A tryptophan on a β-strand marked the binding site on the target, a PemK/MazF family toxin of a type II toxin-antitoxin system from Acidocella. The site also took in a neighboring strand, nonpolar helix surfaces and a loop near the C-terminus.

The target sequence was: MGFKRWDIVRIPYPAGEKPAREHRPALVIVAGEIFKNHGLLWVLMITSVKNRGWPGDIEVGDMMAAGLGVPSVVRTAKMMTVEGREAEVIGALLGAARRQVSEQVFANMGLTGVTGPAG

The starting design was an 88-residue minibinder: DDDDDDDAALLAAIRRYLAAALKPGSHDHTFKPIRTILLLLRRRGFDPSKETPEAITEAVVDLIEENGFPKEAKAVRELLERLFKEFQ

A model of the two together, with the target as the first chain:
Amino acid sequence: MGFKRWDIVRIPYPAGEKPAREHRPALVIVAGEIFKNHGLLWVLMITSVKNRGWPGDIEVGDMMAAGLGVPSVVRTAKMMTVEGREAEVIGALLGAARRQVSEQVFANMGLTGVTGPAG
Amino acid sequence: DDDDDDDAALLAAIRRYLAAALKPGSHDHTFKPIRTILLLLRRRGFDPSKETPEAITEAVVDLIEENGFPKEAKAVRELLERLFKEFQ
């Protein structure tokens, strides 16, 4: 069972509590070598739009493709490491939100303005 | 005087972030390790705005590996390569 970048998964939250208090959606951003070798994913947390207001929140456009029951945002400032065996794929992020998330992650790393020297 | 102390503080923060990066349940609210690495590289004269995506990726990954985090370096390389590809 594999995971792909842009999968939306349900994960236990807070991580490490047993039993978990709840499960929350998250967006997979890294699943290659760290999953193959260590069973780990890097994810960005997803929350409902009524909780928005953090810098870098990106709206999920297609809720049905994402497997989400309410209007939601990807909280690009909130990355988490999770065990893949605790994650369940529920959908995928589609459309323009992918580029918006990538742009915001790039900015969060301090790389705004680096990718586009126009000659 | 404080420049050497600042670099040491940045390196200590980078190592602390990297030690947690592959622990399940760890939180990285702002991609702090990569941002901090880029701050340190800039202090050493590396200007990302004048470098290729490949050179930026190698500089970041090399610093992570030099500090003893090869597993984390592979994950960061994958992240950076995908991000740069999405903007090219």

All structures and outcomes were computed rather than measured, with the effect of each change inferred from how a model rated the predicted interface. Each round was built on and compared with the baseline, the best design up to that point.

Round 1 introduced H29A and F31P into the binder and was strongly disfavored by the calculation. Binder F31, in helix 2, had rested against target L44, M79, V105, N108 and M109, whereas loop residue H29 only grazed target M79. The variant could not be placed reliably on the target. Proline probably left the nonpolar patch poorly filled and may have distorted the backbone, although its effect was not separated from that of H29A.

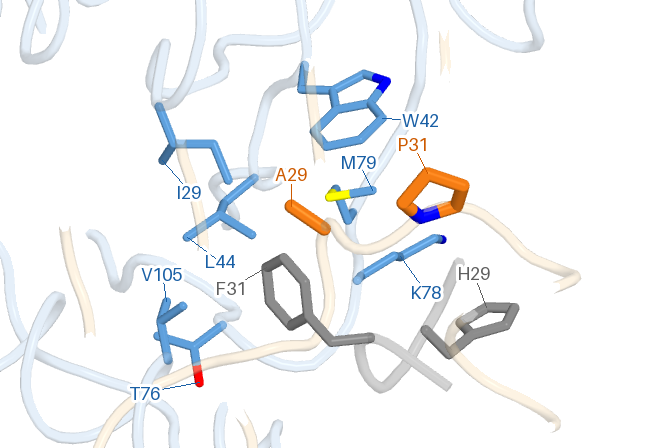
F31P and H29A are superposed near target W42, L44, M79 and V105, with old side chains gray, new ones orange and target residues blue. Throughout, dashed lines are the polar contacts of just the one model drawn; the discussion ignores those that don't recur across predictions.

Round 2, L38W with Q88W, was predicted to bind far worse. In helix 2, binder W38 kept the leucine's contact with target L111 and added G110. At the binder's C-terminus, Q88 had only brushed target T115, while W88 lay against V114, T115 and G116. Binder L22 and L79 also gained contacts, so the contacts did not explain the result.

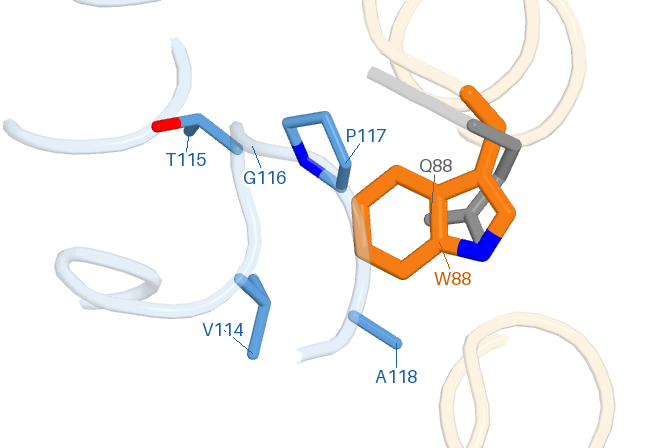
Q88W is shown beside target V114, T115 and G116.

In round 3, S26V and H29F were predicted to be tolerated, without displacing the baseline. Both lay in the binder loop before helix 2. V26 retained the backbone hydrogen bond with target T81 but lost the one made by the serine hydroxyl, and F29 turned a marginal contact with target M79 into a fuller one. Either the hydroxyl contributed little or the two changes offset each other.

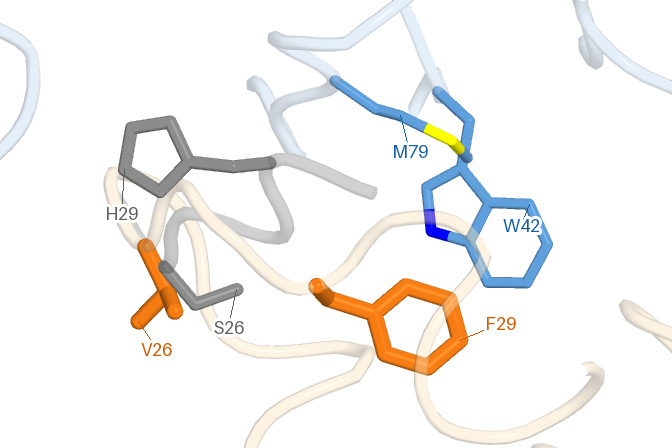
H29F and S26V are overlaid on the old residues near target W42 and M79.

Round 4 combined P24K with D28F and was predicted to weaken binding. Binder P24 had sat against target L40 and E83, but the lysine found no lasting partner despite the nearby acid. F28 only skimmed target M79 and M80, losing the backbone hydrogen bond that D28 had made with M79. The backbone bond between binder G25 and target T81 also disappeared, suggesting that the loop had loosened from the target strand.

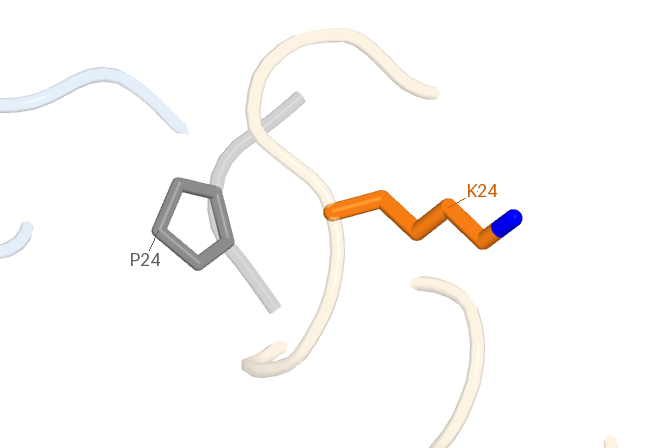
P24K is shown in overlay, with no target residue close enough to be drawn.

D28N and H29S, in round 5, left predicted binding about the same. Binder S29 remained as peripheral to target M79 as the histidine had been, and N28 lost the backbone hydrogen bond to that residue. This bond therefore seemed dispensable, and its loss alone was unlikely to account for round 4.

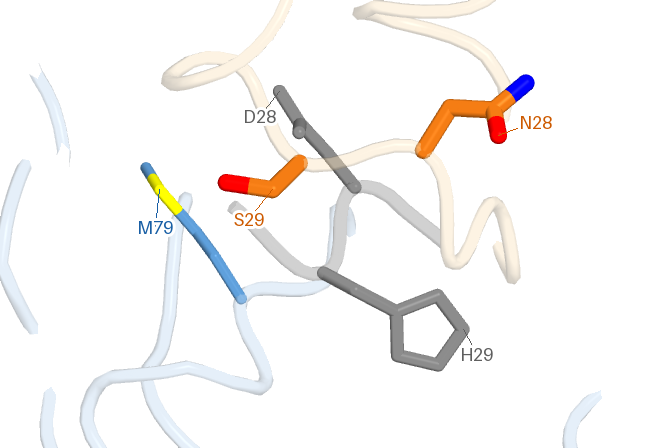
H29S and D28N are overlaid on the old residues beside target M79.

Round 6 paired F31R with K71Q, making the design far less likely to bind, by the model. Binder F31 had occupied the patch around target M79, V105 and M109, and K71, in helix 4, had leaned on target H38. No dependable bound arrangement emerged for the variant. Burying a charged arginine among nonpolar groups was a plausible cause, though K71Q may have contributed.

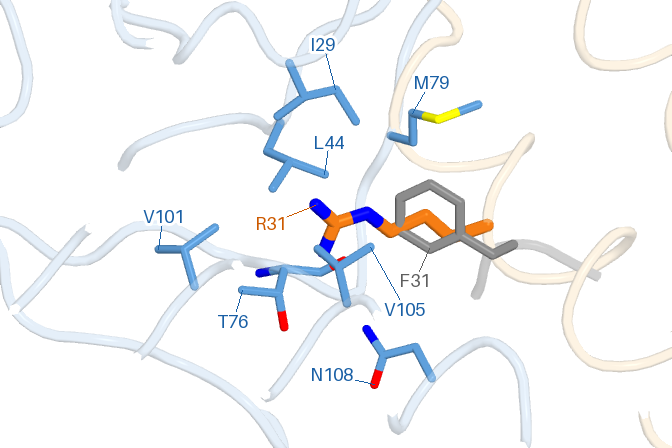
F31R is superposed among target L44, M79, V105 and N108.

In round 7, L22M and P24T were neutral in the calculation. Binder L22 had touched target I34, L40 and W42, and the methionine exchanged W42 for H38. T24 kept the proline's contact with target E83 but not L40. Elsewhere, binder R35 gained a hydrogen bond to the backbone of target A107, and binder A75 reached target I34. The gains and losses apparently balanced.

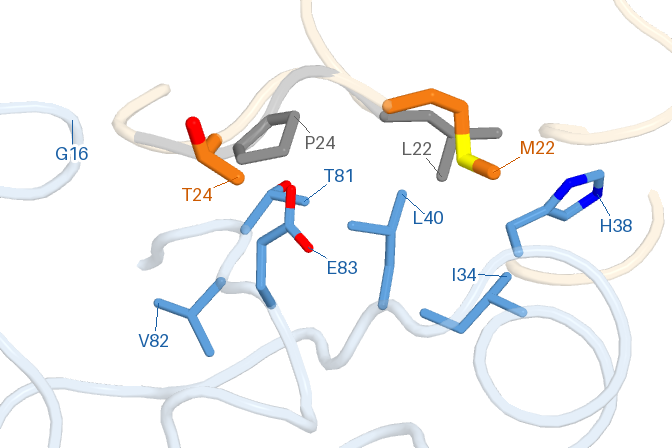
L22M and P24T are shown with target I34, H38, L40 and E83.

Round 8 tested H27Q and L79F, which were predicted neither to strengthen nor to weaken binding. Binder Q27 lay against target M80, as the histidine had. In helix 4, binder L79 had contacted target V30, while F79 extended to I29, W42, M79, V105 and M109 as well. The broader nonpolar contact brought no evident advantage in this pairing, and the starting design remained the baseline.

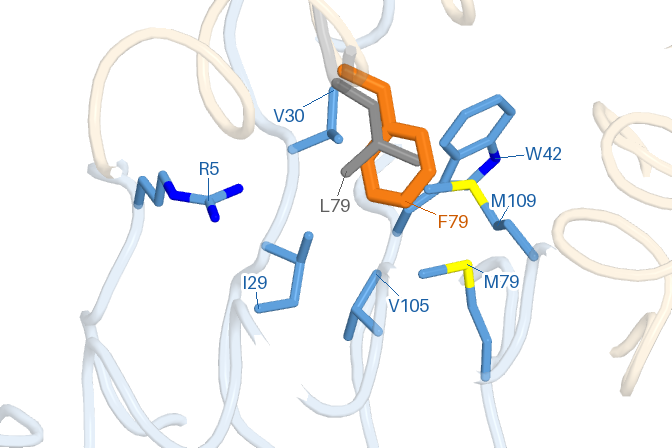
L79F is shown among target I29, V30, W42, M79, V105 and M109.

Round 9 introduced F31M and K85E and was predicted to bind better. Binder M31 kept the phenylalanine's contacts with target M79, V105, N108 and M109, and touched A77 in place of L44. A flexible nonpolar chain may have fitted this methionine-lined patch more easily than a rigid ring. Binder position 85, in helix 4, had no persistent target contact before or after, although glutamate added negative charge in the vicinity of target R5. Along that helix, A75 gained contact with target I34, R82 formed a hydrogen bond to target R5 through its backbone, and E86 met target W6 while losing its hydrogen bond to S102. Neither change was isolated, and both were carried into the new baseline.

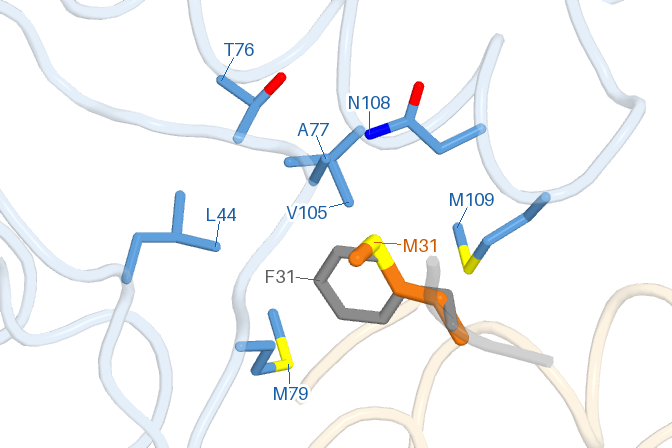
F31M is shown among target L44, A77, M79, V105, N108 and M109.

In round 10, L22R and R42L were predicted to be severely damaging. In the baseline, binder L22 lay against target L40 and W42, and binder R42, in helix 2, donated a hydrogen bond to the backbone of target G110. The model gave no trustworthy placement for the variant. One change put a charge at a nonpolar contact and the other removed a hydrogen-bond donor, so either could have been responsible.

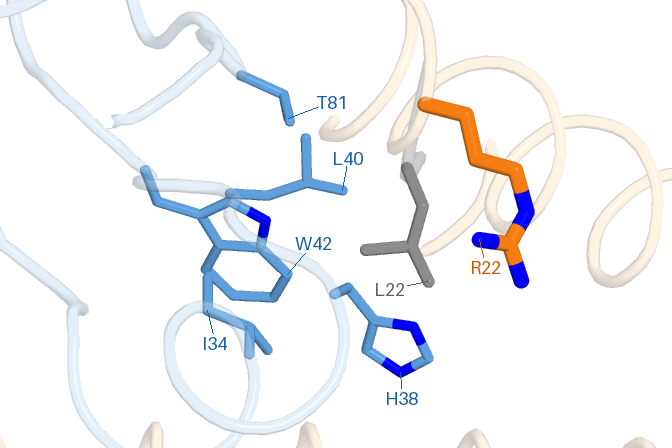
L22R is shown near target I34, H38, L40 and W42.

Round 11, A21Q with L79I, was predicted to weaken binding greatly. In the binder loop, Q21 preserved the alanine's backbone hydrogen bonds to target W42 and T81 and also pressed against W42. Binder I79 kept the leucine's contacts with target V30 and W42 and added I34. However, binder L22 shifted from target W42 to H38, binder K71 lost target H38, and binder M31 lost target A77. Crowding around the tryptophan, by the longer glutamine or the β-branched isoleucine, was one possible explanation.

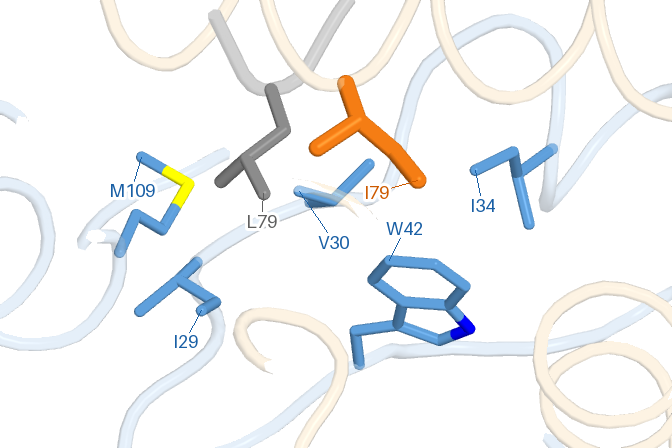
L79I is shown with target V30, I34, W42 and M109.

P24I and I56M followed in round 12 and were heavily disfavored by the calculation. Binder P24 had contacted target L40 and E83, while I56, in helix 3, had met target V114 in the C-terminal loop. The variant's position on the target was too uncertain to assign new contacts, and the effect could not be traced to either site.

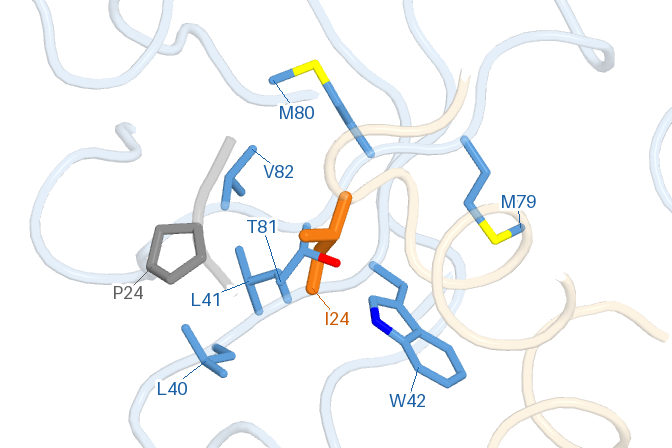
P24I is superposed near target L40, W42, M80 and T81.

Round 13 combined P24N with R42T and was much less likely to bind, by the model. The changes removed the proline that met target L40 and E83 and the arginine that bonded to the backbone of target G110, and no reliable complex was obtained. Threonine was probably too short to replace the arginine. Together with round 10, this suggested a role for binder R42, though each of its replacements came with a loop change.

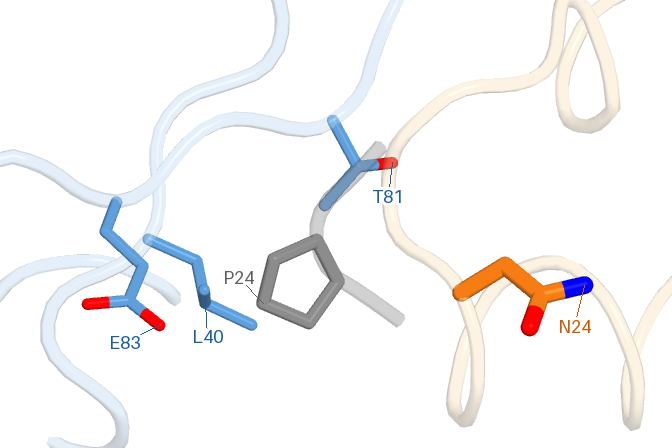
P24N is superposed beside target L40, T81 and E83.

In round 14, L38V and S49E were predicted to be advantageous. The smaller binder V38 still contacted target L111. In the loop after helix 2, S49 had only grazed target V114, whereas E49 settled against G113. Binder R35 gained a hydrogen bond to the backbone of target A107, and binder A75 lost target I34. Less bulk at position 38 may have let helix 2 sit more comfortably against the target's C-terminal loop, which would fit the tryptophan result of round 2, but S49E could equally have supplied the gain. Both changes entered the baseline.

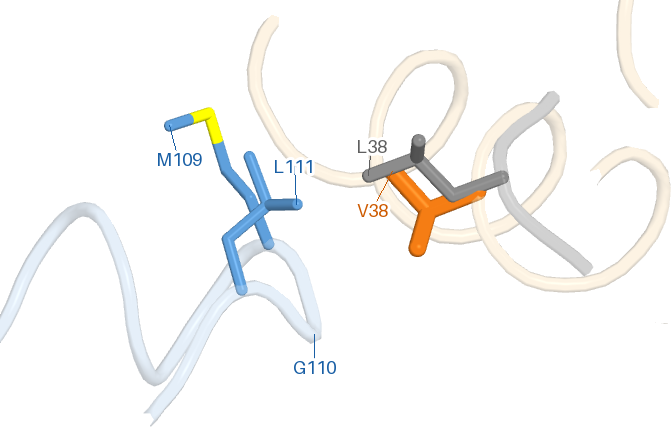
L38V is shown beside target M109, G110 and L111.

Round 15 tested I34V and R82S, which made little difference to predicted binding and were not retained. Binder V34, in helix 2, kept the isoleucine's contact with target M109, though binder L80 lost its own. In helix 4, S82 still touched target R5, without the former backbone hydrogen bond or the close approach of two positive charges. Relief of that repulsion may have compensated for the lost contacts.

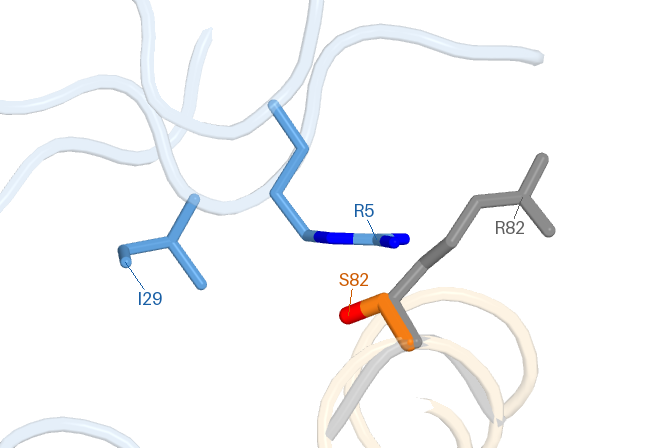
R82S is shown with target R5 and I29.

In round 16, T30A and T36V were predicted to be tolerated, and the baseline stood. Binder A30 lay against target W42 and M79 as the threonine had, suggesting that the hydroxyl was not needed there. Position 36, in helix 2, made no consistent target contact with either side chain. Binder D28 regained its backbone hydrogen bond with target M79, with no evident benefit.

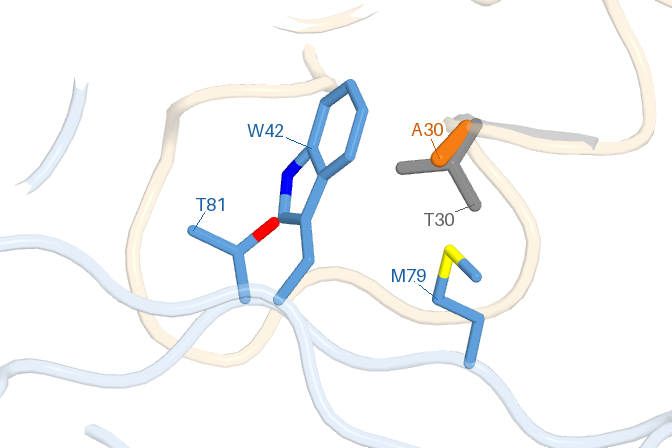
T30A is shown near target W42, M79 and T81.

The best design overall came from round 14. It carried F31M, L38V, S49E and K85E and was predicted to bind far better than the starting design, through a confidently modelled interface.

Its sequence was: DDDDDDDAALLAAIRRYLAAALKPGSHDHTMKPIRTIVLLLRRRGFDPEKETPEAITEAVVDLIEENGFPKEAKAVRELLERLFEEFQ

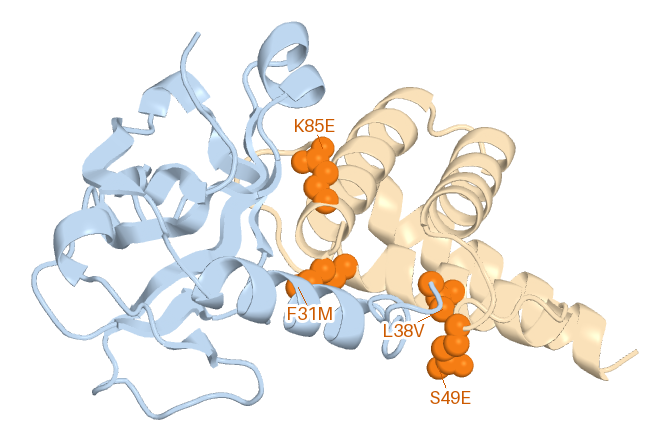
The final complex is shown with the target pale blue, the binder pale orange and the side chains that differ from the start as orange spheres.

Taken together, the predictions favored a binder that covered target W42 and the patch around M79, V105 and M109 with nonpolar side chains. At binder position 31, the favored design had methionine; phenylalanine also fitted, while variants with proline or arginine were strongly disfavored. Binder L22, T30, A75, V76 and L79 surrounded the target tryptophan. Binder I34 and L80 met target M109, and L83, F84 and F87 covered the target helix around F106.

The favored design also used polar contacts to hold the edges of the site. The backbone of binder A21, G25 and S26 bonded to target T81, with proline at position 24, where threonine was the only replacement found in a tolerated variant. The long side chains of binder R35 and R42 reached the target backbone at A107, N108 and G110, while a compact V38, with P48, E49 and I56, lined the target's C-terminal loop. In the final model, the acidic binder residues E85 and E86 both formed salt bridges with target R5.

Because the changes came in pairs, the cautions for single positions remained inferences. The predictions argued against charge at binder positions 22 and 31, against removing binder R42, and against pulling the loop from target T81. They also disfavored the pairs that put more bulk at position 21 or at positions 38 and 88. Preserving the fit around target W42 and M109 appeared to matter more for predicted binding than adding contacts with larger side chains.